Client: The target is a bacterial response regulator with a CheY-like receiver and a winged-helix DNA-binding domain. Its surface mixes charged and greasy side chains, so how does a nanobody cover the greasy ones without stranding a charge?

Target: MTYTIALVEDDEALRNNYAQALIRDGYQVNSYDSRAEASSAFASKLPDLAILDVMLHDEMEGGFELCRELRNLSPTLPIIFLTARNSDLDRVSGLRLGAWDYLTKDTTTLDFLPVRISALFKMLEAIAGTATRRDETVVVHGSLRIEEERKQIYWKDKQISLTLTEFWILTALVRRPGHVKSHDQLMAAANVVVTNNAIAAHVRRIREKFRETDPEFDAISAEYGMGYRWIER

Starting nanobody: EVQLVESGGGLVQPGGSLTLSCAASGFTFDLYDMAWYRQAPGKKRELVAGIEVDGDTVYMDSVKGRFTISRDNAKNSVYLQMNSLRAEDTAVYYCAAGLDLVEMDFRYWGQGTLVTVSS

Consultant: We can ask that of each variant, comparing it with its parent, the best design so far. The structures and binding changes are all computed, not measured.

Client: In the nanobody, do valine in place of Thr28, tryptophan in place of Tyr32 and tyrosine in place of Leu101 affect binding at all?

Consultant: Yes, they weaken predicted binding, so the parent stays. Neither design docks convincingly, so contacts cannot say why.

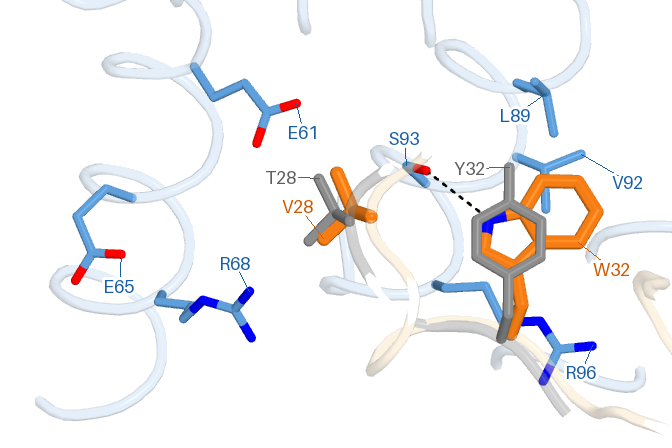
Trp32 and Val28 with target Leu89, Val92 and Arg96, showing old side chains in gray, new in orange and target residues in blue. Each close-up shows one of several predicted models, with close polar atoms joined by dashes; a bond that most other predictions lack is treated as absent in the text.

Client: Is tyrosine in place of Glu52, with serine in place of Asp56, an upgrade?

Consultant: No, a predicted downgrade. CDR2 loses two acids, but there is still no reliable placement to interpret.

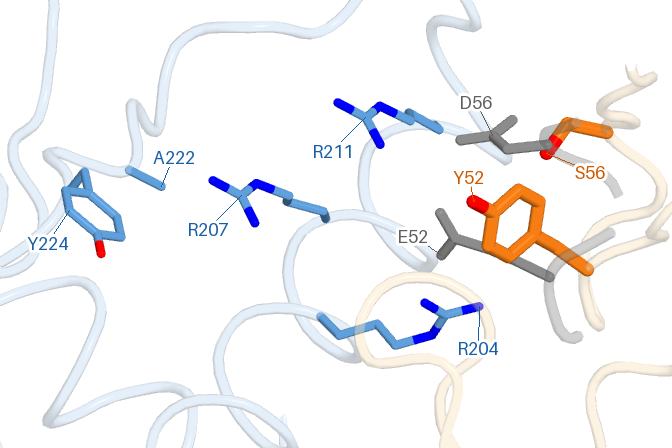
Tyr52 and Ser56 with target Arg207, Arg211 and Tyr224.

Client: True or false: leucine in place of Asp54, glycine in place of Val58 and leucine in place of Met104 would cost binding.

Consultant: False; predicted binding rises greatly, and this becomes the parent. It settles into a defined position, with Leu54 against target Arg204 and Glu208, and Leu104 against target Tyr224 and Gly225. The Gly58 backbone hydrogen-bonds to that tyrosine. Leucine plausibly suits the hydrocarbon stems of charged residues, though no single mutation can take the credit.

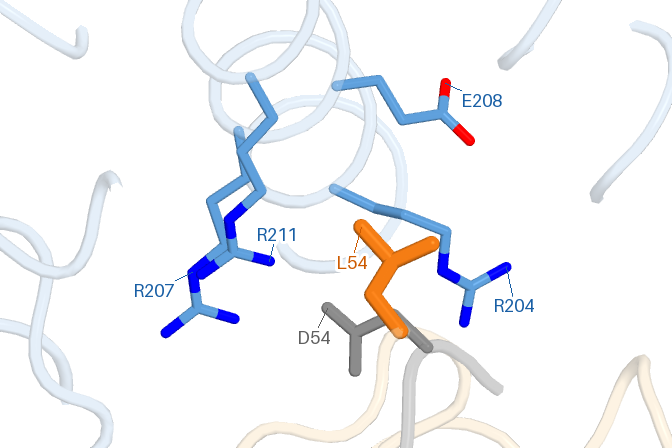
Leucine in place of Asp54, with target Arg204 and Glu208.

Client: Better, worse or tie: methionine in place of Leu31 and phenylalanine in place of Leu101?

Consultant: Far worse, as modelled. In the parent, Leu31 touches target Leu89 and Val92, and Leu101 meets target Tyr224. The variant has no dependable placement, perhaps because longer or bulkier side chains fit poorly.

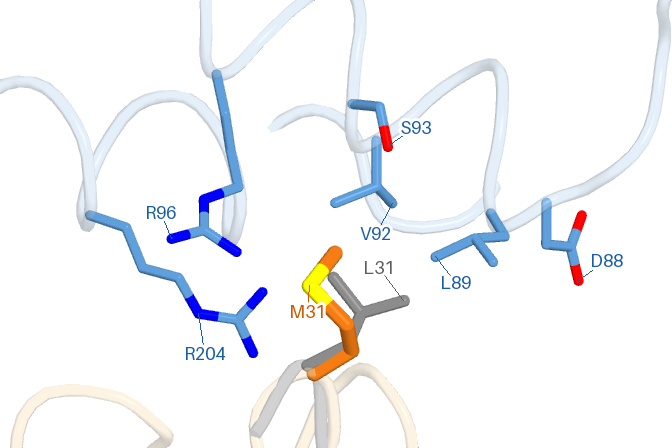
Methionine in place of Leu31, with target Leu89 and Val92.

Client: Does binding change with glutamate in place of Asp56, lysine in place of Leu99 and serine in place of Leu104?

Consultant: Yes, it is predicted to weaken sharply, and docking becomes uncertain. The parent's Asp56 pairs with target Arg211, Leu99 lies against target Asp88 and Val92, and Leu104 covers target Tyr224. Making both leucines polar probably sacrifices nonpolar contact.

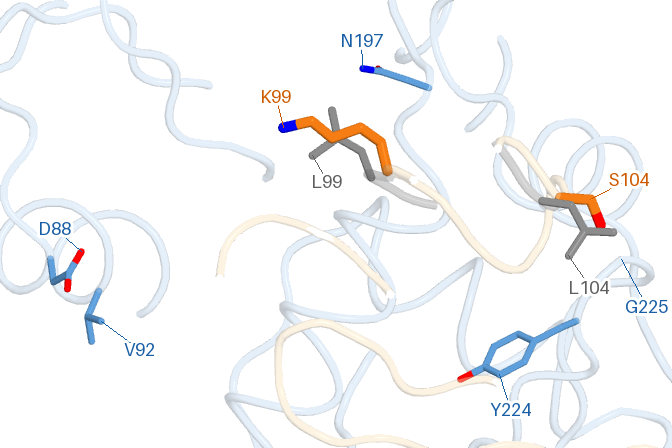
Lys99 and Ser104 with target Asp88, Val92 and Tyr224.

Client: Are lysine in place of Leu54, proline in place of Thr57 and arginine in place of Glu103 an upgrade?

Consultant: No, a large predicted downgrade. Lys54 gains a salt bridge to target Glu208, while position 57 still only grazes target Tyr224. Arg103 touches target His183 and Asn196 but lacks glutamate's hydrogen bond to that histidine, and binder Glu52 lets go of target Tyr224. The gains apparently cannot cover the losses.

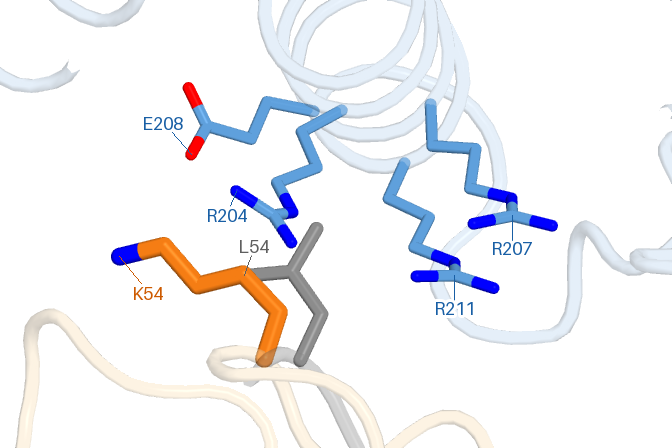
Lysine in place of Leu54, with target Arg204 and Glu208.

Client: True or false: aspartate in place of both Leu31 and Arg107 would cost binding.

Consultant: False; it gains predicted binding and becomes the parent. In CDR1, Asp31 trades nonpolar contact for a salt bridge and backbone hydrogen bond with target Arg96. Position 107 gives up its salt bridge to target Asp88. The new pairing may drive the gain, but neither mutation appears alone.

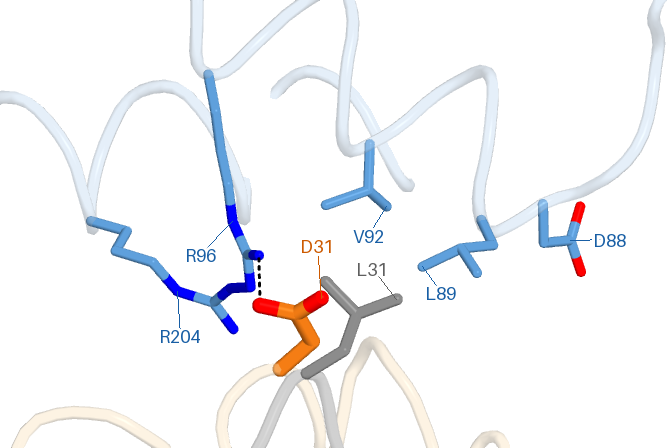
Aspartate in place of Leu31, with target Val92 and Arg96.

Client: How would you tag valine in place of Glu52, tryptophan in place of Leu54 and valine in place of Leu104: better, worse or tie?

Consultant: Much worse in the prediction, with no trustworthy docking. Valine cannot reproduce Glu52's salt bridge to target Arg207 or hydrogen bond to target Tyr224, and resizing both leucines may spoil their fit.

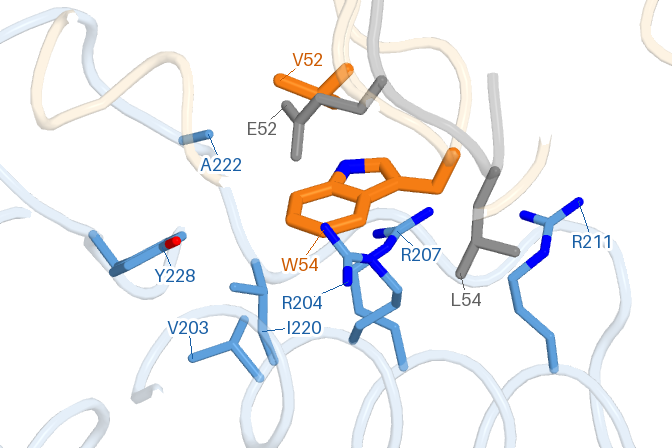
Trp54 and Val52 with target Arg204 and Arg207.

Client: Do phenylalanine in place of Gly58 and histidine in place of Asp100 do anything to binding?

Consultant: Yes, they greatly weaken computed binding. Phe58 leans on target Tyr224 but loses the backbone hydrogen bond. His100 keeps contact with target Ala200 and adds target Val92 and Ala201. Extra contact seemingly cannot replace that bond or the acid.

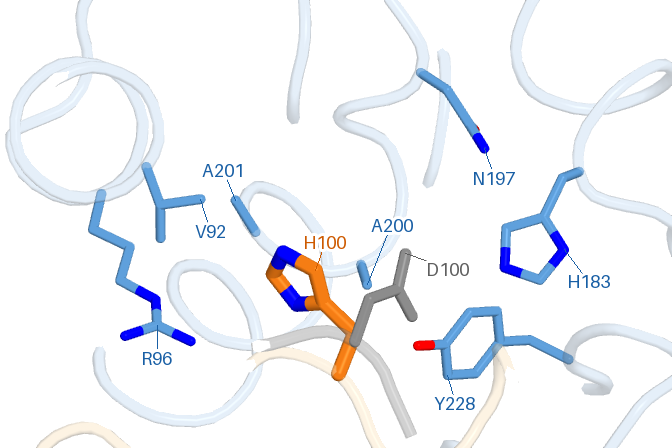
Histidine in place of Asp100, with target Val92, Ala200 and Ala201.

Client: Is methionine in place of Asp31, with asparagine in place of both Glu52 and Leu54, an upgrade?

Consultant: No, a steep predicted downgrade, without a clear placement. It removes the charges paired with target Arg96 and Arg207, plus the leucine lying along target Arg204. Any of these could matter.

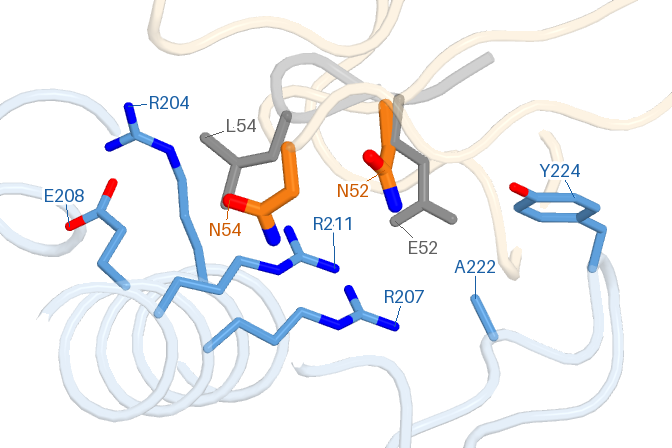
Asn54 and Asn52 with target Arg204, Arg207 and Glu208.

Client: True or false: glutamine in place of Glu52 and leucine in place of Asp105 would cost binding.

Consultant: False; predicted binding is about the same, and the parent stays. Gln52 hydrogen-bonds to target Arg207 instead of forming a salt bridge, and loses target Tyr224. Leu105 makes no lasting contact but removes an acid near target Asp88, so a loss and a gain may cancel.

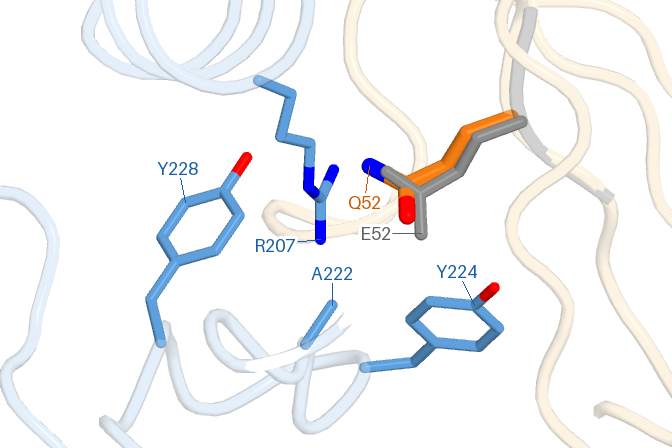
Glutamine in place of Glu52, with target Arg207 and Tyr224.

Client: Better, worse or tie: asparagine in place of both Glu103 and Asp105, and leucine in place of Phe106?

Consultant: Better, by prediction, so this becomes the parent. Asn103 stays against target His183, Asn105 just brushes target Asn197, and position 106 still has no steady contact. Binder Asp100 regains a hydrogen bond to target His183, and Val102 again reaches target Ala222. Relieving repulsion from target Asp88 may help CDR3 settle.

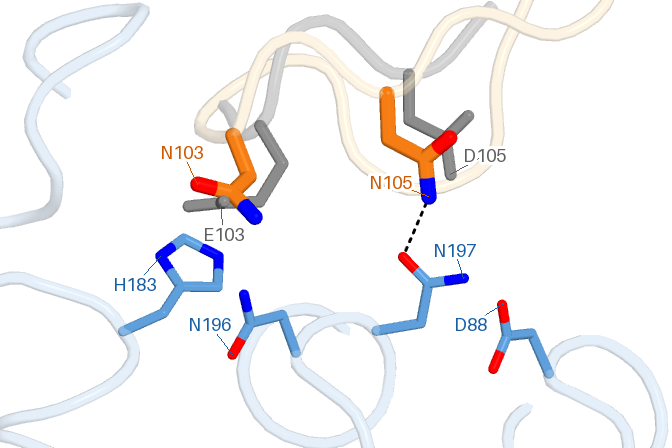
Asn103 and Asn105 with target Asp88, His183 and Asn197.

Client: Do tyrosine in place of Asp30, threonine in place of Leu99 and methionine in place of Asp100 alter binding?

Consultant: Yes, modelled binding falls steeply. Position 30 stays out of steady contact. Thr99 exchanges leucine's contact with target Asp88 and Leu89 for a backbone hydrogen bond to target Arg204. Met100 spreads further but loses the hydrogen bond to target His183, again suggesting that bulk there substitutes poorly for aspartate.

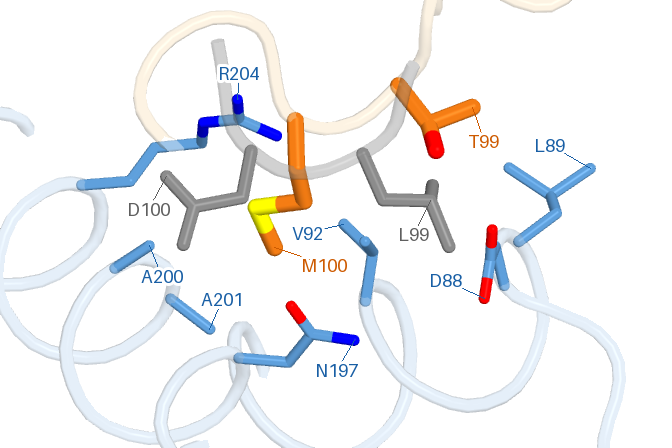
Met100 and Thr99 with target Leu89, Ala200 and Arg204.

Client: Are arginine in place of Ile51, lysine in place of Asp100 and leucine in place of Val102 an upgrade?

Consultant: No, a major predicted downgrade, with docking unresolved. Ile51 only skims target Tyr224, but Val102 nestles among target His183, Ala222, Tyr224, Gly227 and Tyr228, where leucine may be too large. Lys100 also reverses the charge facing target His183.

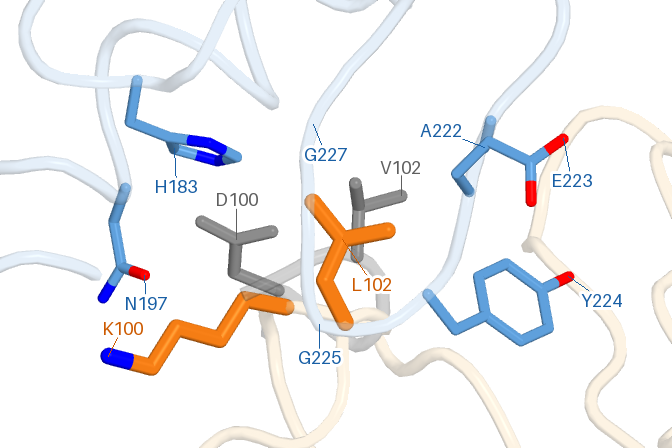
Leu102 and Lys100 laid onto the parent's pose, with target His183 and Tyr224.

Client: True or false: tryptophan in place of Asp30, glutamine in place of Glu52 and methionine in place of Val102 would cost binding.

Consultant: True, much predicted binding is lost, along with any reliable placement. Asp30 has no steady partner, and Gln52 is tolerated alongside Leu105, so suspicion falls on methionine crowding valine's niche, though that mutation is not isolated.

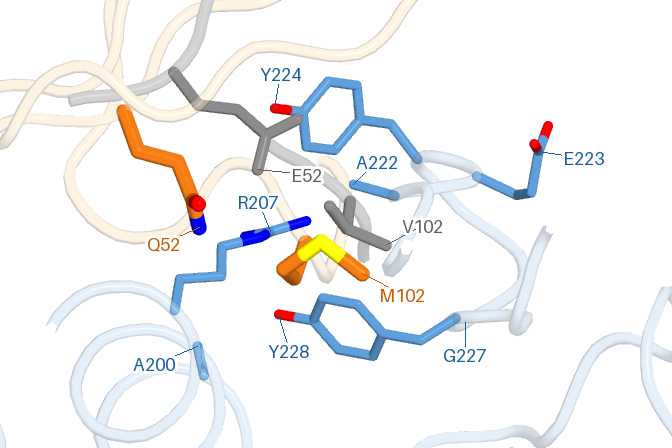
Met102 and Gln52 with target Arg207, Ala222 and Tyr224.

Client: Which design comes out best?

Consultant: The current parent, predicted to bind far better than the start, with a confidently modelled interface. It carries Asp31, Leu54, Gly58, Asn103, Leu104, Asn105, Leu106 and Asp107.

Its sequence: EVQLVESGGGLVQPGGSLTLSCAASGFTFDDYDMAWYRQAPGKKRELVAGIEVLGDTGYMDSVKGRFTISRDNAKNSVYLQMNSLRAEDTAVYYCAAGLDLVNLNLDYWGQGTLVTVSS

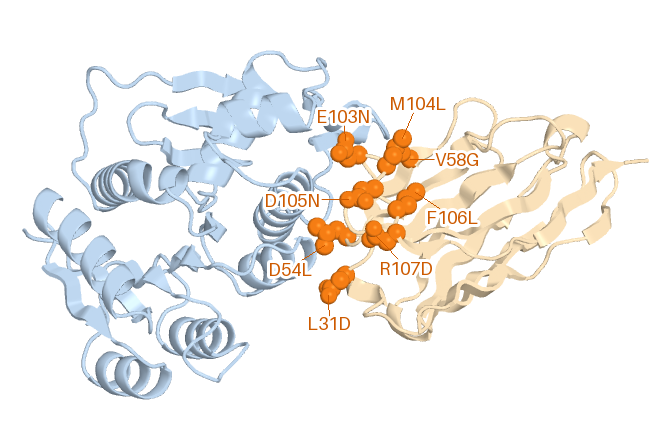
The final complex, with the target pale blue, the binder pale orange and side chains changed from the start as orange spheres.

Client: So what does this target want from a binder?

Consultant: The predictions favor surrounding target Tyr224 with aliphatic side chains, namely binder Leu47, Leu101, Val102 and Leu104, and with hydrogen bonds from binder Glu52 and the backbones of Gly50 and Gly58. Compact Val102 also bonds backbone to backbone with target Gly225.

They favor acids at binder positions 52 and 56 facing target Arg207 and Arg211, although glutamine can be tolerated at 52. Leucine suits position 54, along the stems of target Arg204 and Glu208, and position 99, against target Asp88 and Leu89. Aspartate at 100 suits target His183, and a neutral residue at 105 avoids repelling target Asp88.

Because the mutations come in groups, the warnings are inferences: avoid extra bulk at binder positions 58, 100 and 102, polar replacements for the contacting leucines, and added positive charge in the loops facing this arginine-rich site.